# Redesigning an antibody Fv against a tail assembly chaperone

The target was the tail assembly chaperone of Schleiferilactobacillus harbinensis.

Target sequence: MEFTQIDASVLEISKPVSVPLTQGNVRKSMGIMREIAKAQLGAEEPDKISAADQDGETAEIKQTIAGLDAQLKIFDDVNDYVIDVLKLTKHQQQKLDDITFTQLTELAGSIAAHILGIADTQPTEDDQKSNGQ

Starting Fv, with its heavy (H:) and light (L:) chains each numbered sequentially: VH: EVQLQQSGAELVKPGASVKLSCKASGYTFTRYAIHWVKQRPGQGLEWIGLIFPGGGKTYYNEKFKTRATLTVDKSSSTAYMQLSSLTSEDSAVYYCARSLSYYDFNAMKVWGTGTTVTVSS VL: QIVLTQSPALMAASPGEKVTITCSVSSSIDSDVLHWYQQKSETSPKPWIYGASDLLSGVPIRFSGSGSGTSYSLTISSLEAEDAATYYCQQGDGFTYTFGGGTKLEIK

In silico complex, binder last:
Amino acid sequence: MEFTQIDASVLEISKPVSVPLTQGNVRKSMGIMREIAKAQLGAEEPDKISAADQDGETAEIKQTIAGLDAQLKIFDDVNDYVIDVLKLTKHQQQKLDDITFTQLTELAGSIAAHILGIADTQPTEDDQKSNGQ
Amino acid sequence: EVQLQQSGAELVKPGASVKLSCKASGYTFTRYAIHWVKQRPGQGLEWIGLIFPGGGKTYYNEKFKTRATLTVDKSSSTAYMQLSSLTSEDSAVYYCARSLSYYDFNAMKVWGTGTTVTVSS
Amino acid sequence: QIVLTQSPALMAASPGEKVTITCSVSSSIDSDVLHWYQQKSETSPKPWIYGASDLLSGVPIRFSGSGSGTSYSLTISSLEAEDAATYYCQQGDGFTYTFGGGTKLEIK
Repeated sequence: MEFTQIDASVLEISKPVSVPLTQGNVRKSMGIMREIAKAQLGAEEPDKISAADQDGETAEIKQTIAGLDAQLKIFDDVNDYVIDVLKLTKHQQQKLDDITFTQLTELAGSIAAHILGIADTQPTEDDQKSNGQ
Repeated sequence: EVQLQQSGAELVKPGASVKLSCKASGYTFTRYAIHWVKQRPGQGLEWIGLIFPGGGKTYYNEKFKTRATLTVDKSSSTAYMQLSSLTSEDSAVYYCARSLSYYDFNAMKVWGTGTTVTVSS
Repeated sequence: QIVLTQSPALMAASPGEKVTITCSVSSSIDSDVLHWYQQKSETSPKPWIYGASDLLSGVPIRFSGSGSGTSYSLTISSLEAEDAATYYCQQGDGFTYTFGGGTKLEIK
């Protein structure tokens, strides 16, 4: 059984949490990455937007509503994902109430990236330079 | 402003290799995936693969997996694609494209200008 | 490999007409990973519609996208001359992506 190590210090867990690279965890991680992307779309589009689009009023309204709906759902889904994948105890779950939405989504994104094998791991410069295998 | 500047046109012989470059600017290079896409003259887009510059992880279209190699140089914010065993079917414009976000790496938002590769005997 | 089939491959329409182009997907995917690009002659593709239905910034509201599962479409409610381009759908399921063959839209 292969495992990955997760830095969950934002939840006051001082040692890395070992998570198995199961098919179930991979599927959950792909799903949560898409959900986080929807929330980030609401924040990172130039919803700020803009000016340039003469017909943008309806598109901006539609994106705003979709962004709010996605954020409401993603809060619950990201909490459930972190609890389930890290196997948090009831005491550790209470720590989720003490972090920001941004911290929560960054933690979930980090968990998913490690499980999917796309995390930014920074061994020595030479290791990274040699190639990405 | 986010930009991807691609290297200039290449004229190569059949059987040779080519290494194309894609220099990124205006954003944190290690936070976004880089895709590579082929377009033959008058034809559609064909996905070659992607690289995550932070960790160097790569994924390939099976059609290209044995001939294409994606790499990055983090110090110069440059992505590379090497394509070997070239044939006339490889004559095309090759684009690099940056993903929409860290989390939404499956969508291509910022496209490079393209590099034309011509394979001729 | 997931195959995307666009229809029609080529069409022409007059300004003011409603235009619909389709993207058929060989197996069911999440609409959130179905994207559309616009490409004009001699230029790089531009992102156009994200996640089947979300217009990117700068895309005129006469464009819309819809669909789920295996069937997706891009619609222009009232065609403008500047809409002449080739439109590509793209699926982003997992880590292996594919494009549709493209639909070239010309103005009569």

Every structure and binding outcome here was predicted by computation, and none was measured.

## Round 1: L:D54I

The first replacement was L:D54I in CDR-L2, where the aspartate had no consistent contact with the target. The variant was predicted to be a much stronger binder than the starting design, and it was carried forward.

The isoleucine settled against target L41. The Fv also repositioned, bringing H:Y102 onto target G109 and breaking the hydrogen bond from H:Y59 to the backbone of target L116. An exposed leucine offers nothing to a carboxylate, so giving it a hydrophobic partner probably drove the gain.

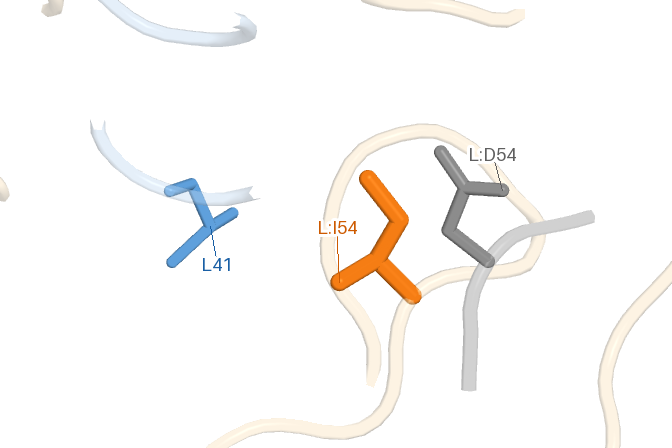
L:D54I beside target L41, with the old side chain in gray, the new one in orange and target residues in blue. Throughout, dashed lines are the polar contacts of just the one model drawn; a bond that most other predictions lack is treated as absent in the text.

## Round 2: H:Y103R and L:L55H

This round paired H:Y103R in CDR-H3 with L:L55H in CDR-L2. The tyrosine had lain across target M33, I36, A37 and Q40, while the leucine only grazed target E45 and K48. With both replacements, predicted engagement was severely impaired, and the pair was dropped.

The complex could not be modelled reliably. Putting a charge on a largely nonpolar helix face is the likelier culprit, but the histidine's share could not be separated out.

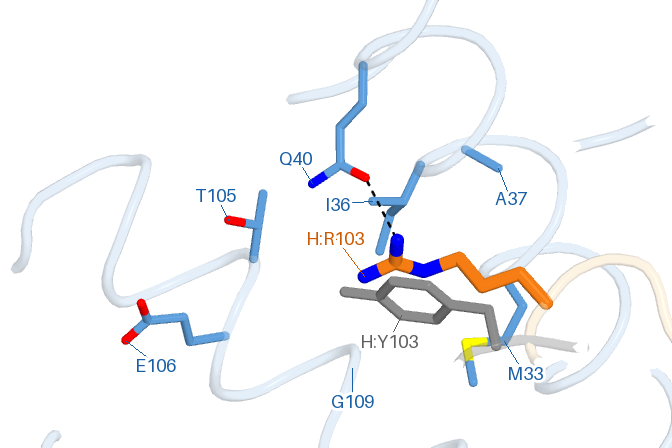
H:Y103R with target M33, I36, A37 and Q40.

## Round 3: H:S101D

H:S101D replaced a CDR-H3 serine that had brushed target A37. Once the aspartate was in the sequence, predicted affinity was far lower, so the serine stayed.

No trustworthy binding mode emerged, and the serine's faint contact does not explain so large a loss. A charge may have been hard to bury there, or the loop may have needed serine to hold its shape.

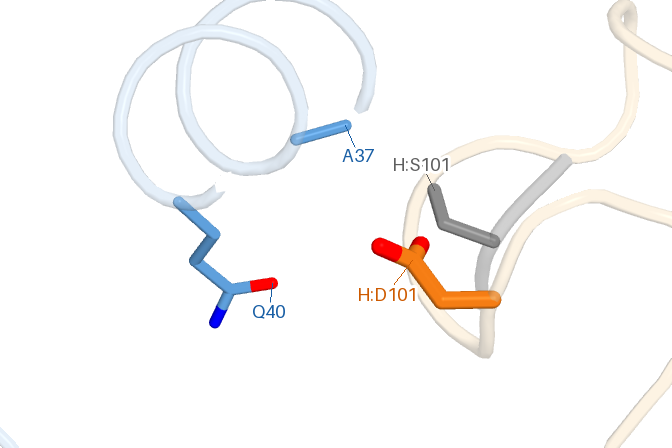
H:S101D near target A37 and Q40.

## Round 4: H:Y103F

H:Y103F removed the hydroxyl from the ring that covered target M33, I36, A37 and Q40. In the prediction it came out ahead of the best design so far, and it was kept.

The phenylalanine held those contacts and extended to target T105 and G109, while nearby H:F105 gained contact with target M33. Burying a hydroxyl is costly unless it finds a hydrogen-bond partner, so the plain ring probably sat more comfortably between the helices.

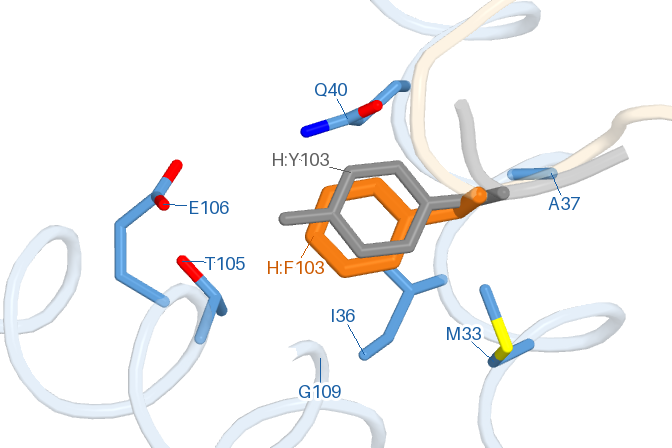
H:Y103F among target M33, I36, A37, Q40, T105 and G109.

## Round 5: H:N106L

The binder was next modified through H:N106L, at a CDR-H3 asparagine with no regular partner on the target. Its predicted affinity fell, and the replacement was discarded.

The leucine only skimmed target R34, and the Fv moved. L:L55 gained a backbone hydrogen bond to target K48, but H:R31 lost a salt bridge with target E106 and H:F105 came off target M33. The asparagine may have helped position the loop.

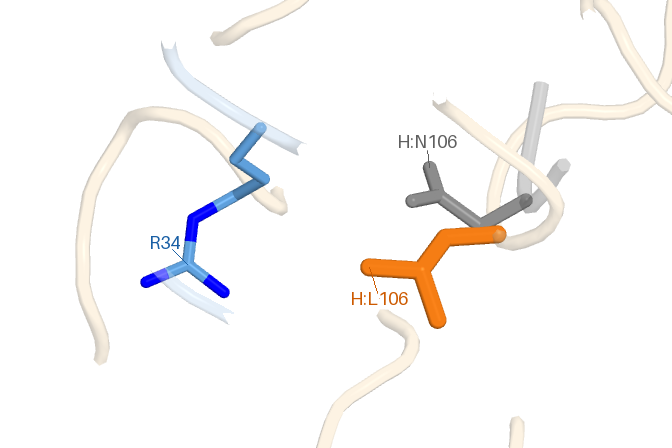
H:N106L near target R34.

## Round 6: H:Y102F and H:D104S

H:Y102F and H:D104S came together in CDR-H3. The tyrosine had rested on target G109, and the aspartate had lightly touched target A37. For this variant the predicted strength of binding grew, and both replacements were carried forward.

H:F102 reached target M33 as well as G109, and H:S104 brushed target A37 and L41. The Fv resettled, giving up the salt bridges from H:R31 to target E106 and from L:D32 to target K38. A less polar loop plausibly suited this surface enough to cover those losses, though neither replacement could be credited alone.

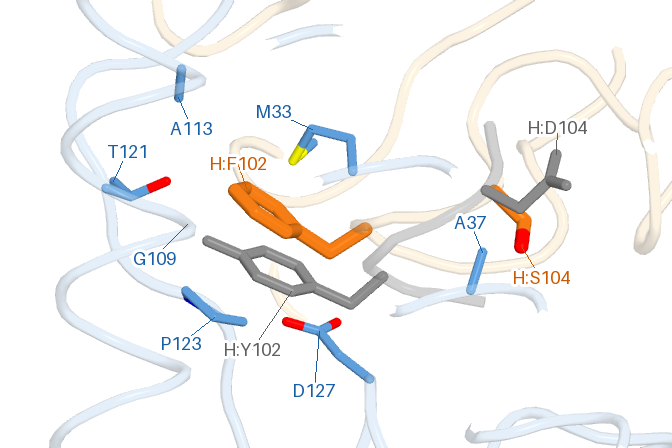
H:Y102F and H:D104S with target M33, A37, G109 and A113.

## Round 7: L:V33L

L:V33L enlarged a CDR-L1 side chain that leaned on target R34. The variant was predicted to bind comparably to the best design so far, and the valine was retained.

The leucine leaned on the same arginine and found nothing new. Either side chain could presumably cover the arginine's nonpolar stem.

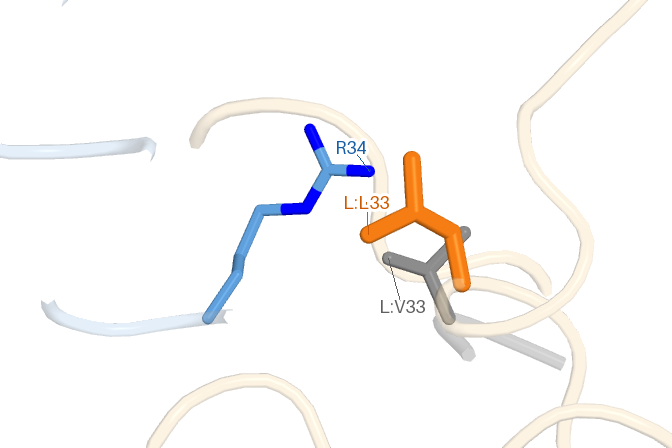
L:V33L beside target R34.

## Round 8: H:F103I and L:Y50Q

This round combined H:F103I with the framework replacement L:Y50Q. The phenylalanine had spanned target M33, I36, A37, Q40, T105 and G109, and the tyrosine had lain against target L41. Modelled engagement was badly impaired, and neither replacement was kept.

The variant had no dependable placement on the target. Isoleucine lacks a ring's broad face, and glutamine is a polar partner for a leucine, so either or both could have been responsible.

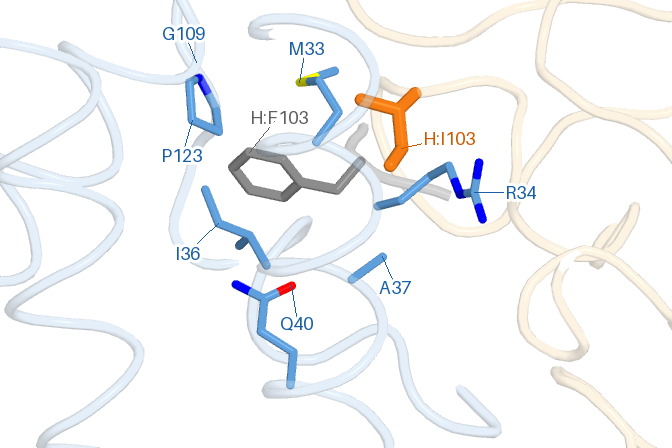
H:F103I laid onto the earlier design's pose, with target M33, I36, A37, Q40 and G109.

## Round 9: H:Y32F

H:Y32F changed a CDR-H1 tyrosine that made no lasting contact with the target. With phenylalanine in place, predicted affinity was essentially unchanged, and the tyrosine stayed.

The new ring found no partner either, although the Fv moved and L:F95 lost contact with target L116. Removing a hydroxyl apparently achieved little on a ring that was not pressed against the target.

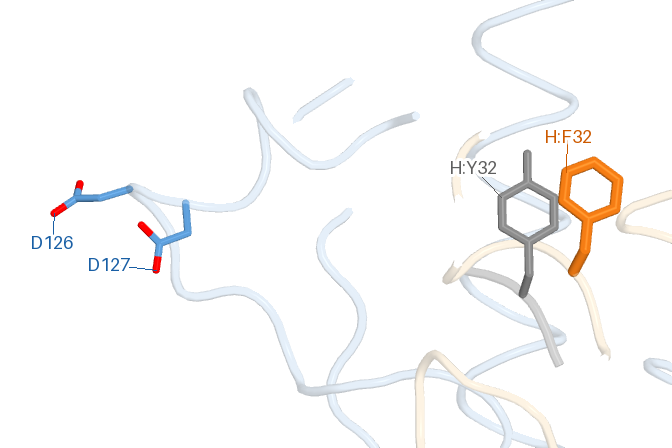
H:Y32F with target D126 and D127.

## Round 10: H:S104G and H:F105Y

H:S104G and H:F105Y altered neighbors in CDR-H3. The serine had grazed target A37 and L41, and the phenylalanine had sat against target M33. The pair was predicted to finish far behind the best design so far and was set aside.

The bound arrangement was too uncertain to interpret. Glycine may have loosened the loop, or the added hydroxyl may have fitted poorly near the methionine, but the two effects could not be told apart.

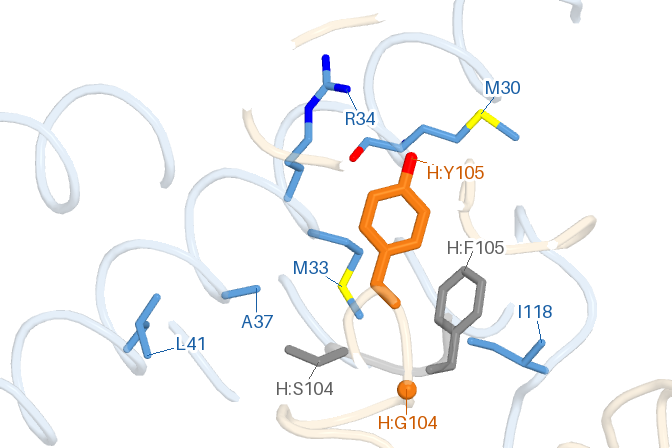
H:S104G and H:F105Y with target M33, A37, L41 and I118.

## Round 11: H:S104E

H:S104E put a longer, charged side chain where the serine had brushed target A37 and L41. Predicted affinity fell, so the serine was retained.

The glutamate made only glancing contact with target R34 and A37. As the Fv moved, H:G54 gained a backbone hydrogen bond with target I118, and L:D32 switched its salt bridge from target R34 to K38 while still lying against R34. Meanwhile, H:F105 left target M33 and L:I54 left target L41. Those hydrophobic contacts were probably worth more than the new polar ones.

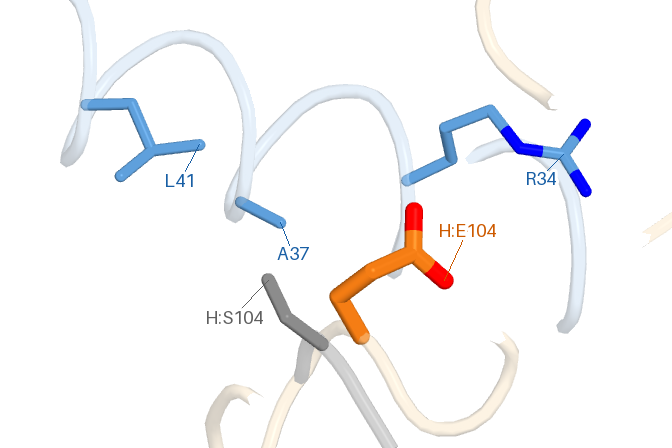
H:S104E near target R34, A37 and L41.

## Round 12: H:F103W

H:F103W enlarged the ring that lay across target M33, I36, A37, Q40, T105 and G109. For the tryptophan variant the predicted strength of binding held about steady, and phenylalanine remained in the design.

Tryptophan kept target M33, I36, A37 and G109 but let go of Q40 and T105. The site seemed to tolerate a larger aromatic group without rewarding it.

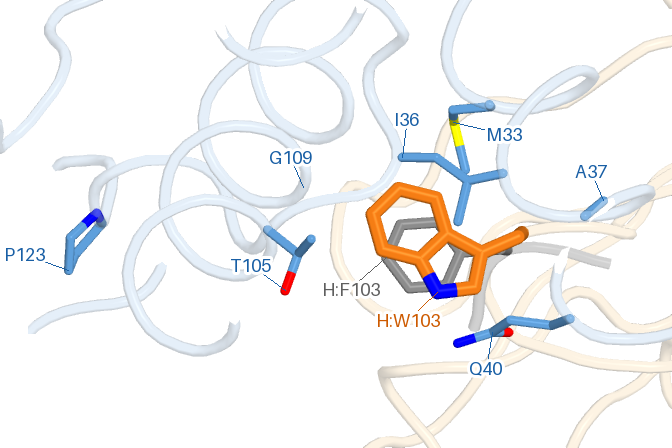
H:F103W among target M33, I36, A37, Q40, T105 and G109.

## Round 13: H:R31L

H:R31L replaced a CDR-H1 arginine that, in the best design so far, formed a salt bridge with target D127. The result was a comparable binder in the prediction, and it was not adopted.

The leucine had no stable contact, but the Fv adjusted and H:G54 formed a backbone hydrogen bond with target D120. The salt bridge may have been worth little, as exposed ones often are, or the new bond may have made up for it.

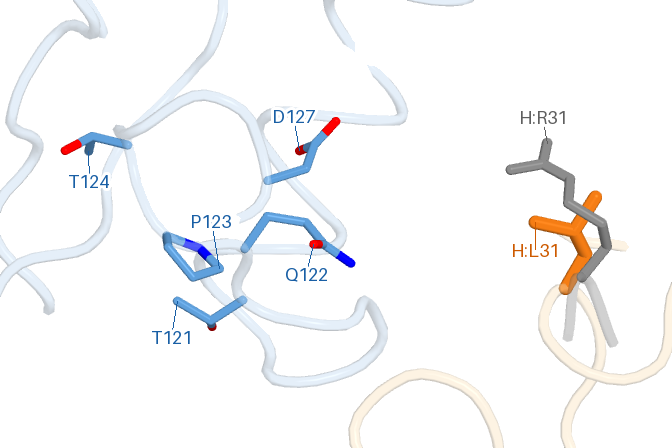
H:R31L near target P123, T124 and D127.

## Round 14: L:F95V

L:F95V shrank a CDR-L3 side chain that contacted target M30 and L116. Its predicted engagement with the target was impaired, so the phenylalanine stayed.

Valine only just reached target M30 and lost L116. It was hydrophobic enough for this patch, but probably too short to span it.

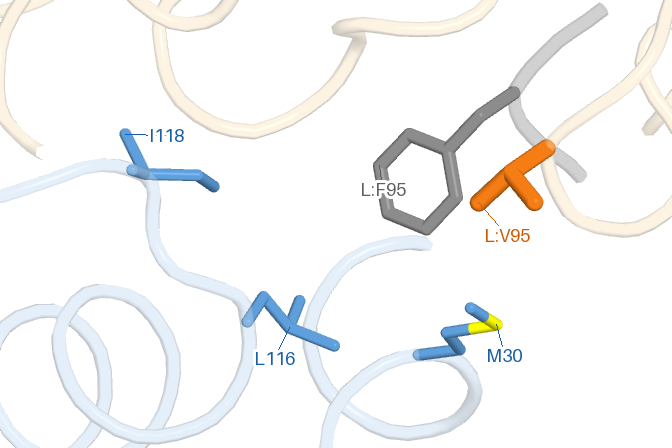
L:F95V with target M30, L116 and I118.

## Round 15: H:F102L

H:F102L exchanged the ring resting on target M33 and G109 for a branched side chain. With leucine in the sequence, predicted affinity was much lower, and the replacement was dropped.

The Fv moved, leaving the leucine in faint contact with target M33 and off G109. A glycine leaves a flat, open spot on a helix, and a ring probably covered it in a way that leucine could not.

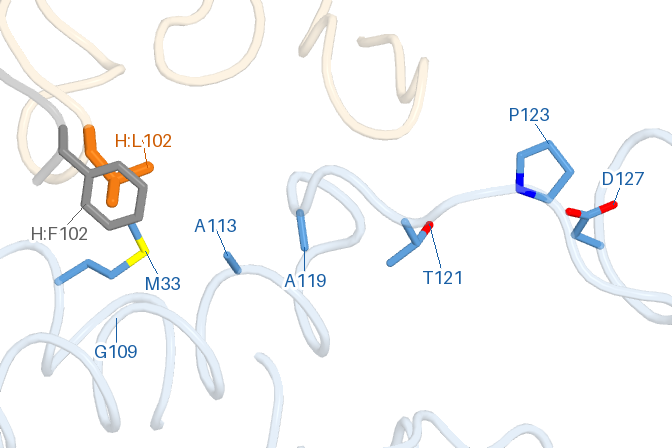
H:F102L with target M33, G109 and A113.

## Round 16: H:G55A

H:G55A added a methyl group in CDR-H2, where the glycine had made a backbone-to-backbone hydrogen bond with target I118. It was predicted to come out ahead of the best design so far, and it was carried forward.

The alanine nestled against target I118, and its backbone bonded to that of target A119 instead. In the adjusted complex, H:G54 made backbone hydrogen bonds with target T121, and H:R31 regained its salt bridge with target E106. The methyl probably added a small hydrophobic contact while steadying the pairing of the two loops.

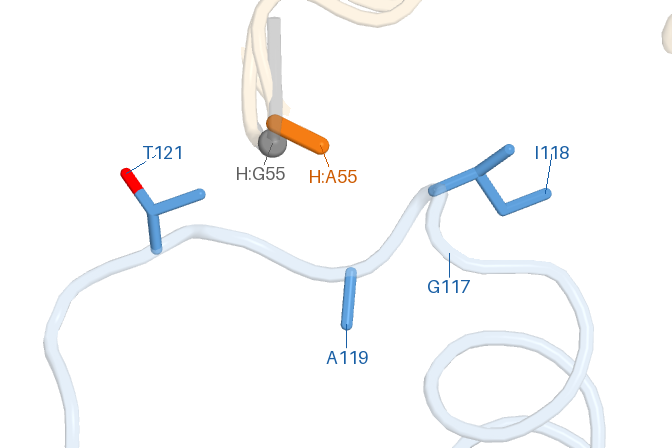
H:G55A beside target G117, I118, A119 and T121.

## Round 17: H:F102K and H:S104D

H:F102K and H:S104D brought two charges into CDR-H3. The phenylalanine had covered target M33 and G109, and the serine had skimmed target A37 and L41. With both replacements, predicted affinity fell, and the pair was not kept.

The lysine formed a salt bridge with target E106 in place of the ring's contacts, and the aspartate pressed against target A37. H:K57 hydrogen-bonded to the backbone of target L116, H:F105 reached target I118, and L:D32 traded its salt bridge with target R34 for one with K38. These gains apparently could not repay the lost ring, although the aspartate may also have contributed to the decline.

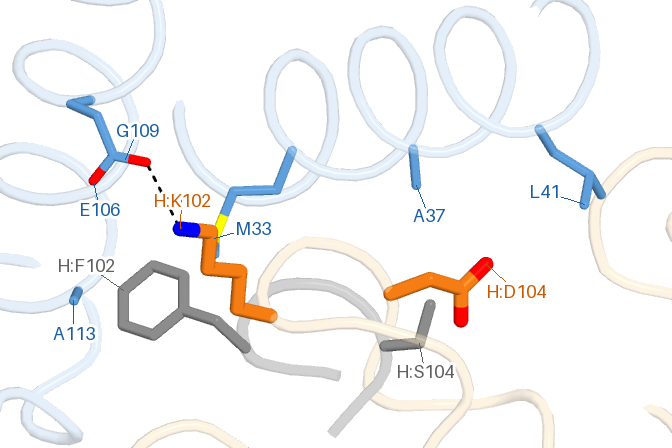
H:F102K and H:S104D with target M33, A37, L41, E106 and G109.

## The resulting design

The best design overall came from round 16 and carried L:D54I, H:G55A, H:Y102F, H:Y103F and H:D104S. It was predicted to bind far better than the starting Fv, with a confidently modelled interface.

Final sequence: VH: EVQLQQSGAELVKPGASVKLSCKASGYTFTRYAIHWVKQRPGQGLEWIGLIFPGAGKTYYNEKFKTRATLTVDKSSSTAYMQLSSLTSEDSAVYYCARSLSFFSFNAMKVWGTGTTVTVSS VL: QIVLTQSPALMAASPGEKVTITCSVSSSIDSDVLHWYQQKSETSPKPWIYGASILLSGVPIRFSGSGSGTSYSLTISSLEAEDAATYYCQQGDGFTYTFGGGTKLEIK

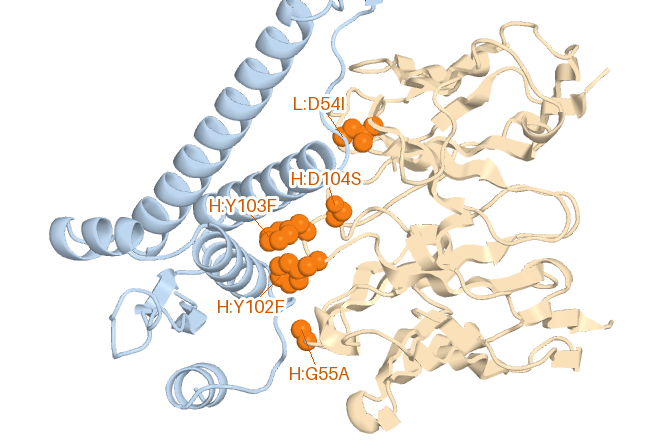
The whole final complex, with the target in pale blue, the binder in pale orange and the side chains that differ from the start as orange spheres.

## What this target wants from a binder

The predictions favored an aromatic CDR-H3 on the helical surface formed by target M33, I36, A37, Q40 and G109. Phenylalanine suited H:102, where leucine was a poor substitute. At H:103, phenylalanine beat tyrosine and tryptophan did about as well as phenylalanine. H:F105 added further cover for target M33.

Around that core, they favored hydrophobic side chains with enough reach: L:I54 alongside L:Y50 on target L41, and L:F95 across target M30 and L116. The target loop from I118 to T121 was best met by backbone pairing with H:G54 and H:A55, with the alanine and H:F52 against target I118.

Salt bridges completed the modelled interface, linking L:D30 and L:D32 to target R34, H:R31 to target E106 and H:K74 to target D120. H:R31 was replaceable when tried, and new polar contacts did not rescue variants that lost hydrophobic ones.

The predictions argued against shrinking the contacting rings, putting leucine at H:106, or adding charge to CDR-H3, most clearly aspartate at H:101 and glutamate at H:104. The designs they favored most had serine at both of those positions, leaving the rings to carry the interface.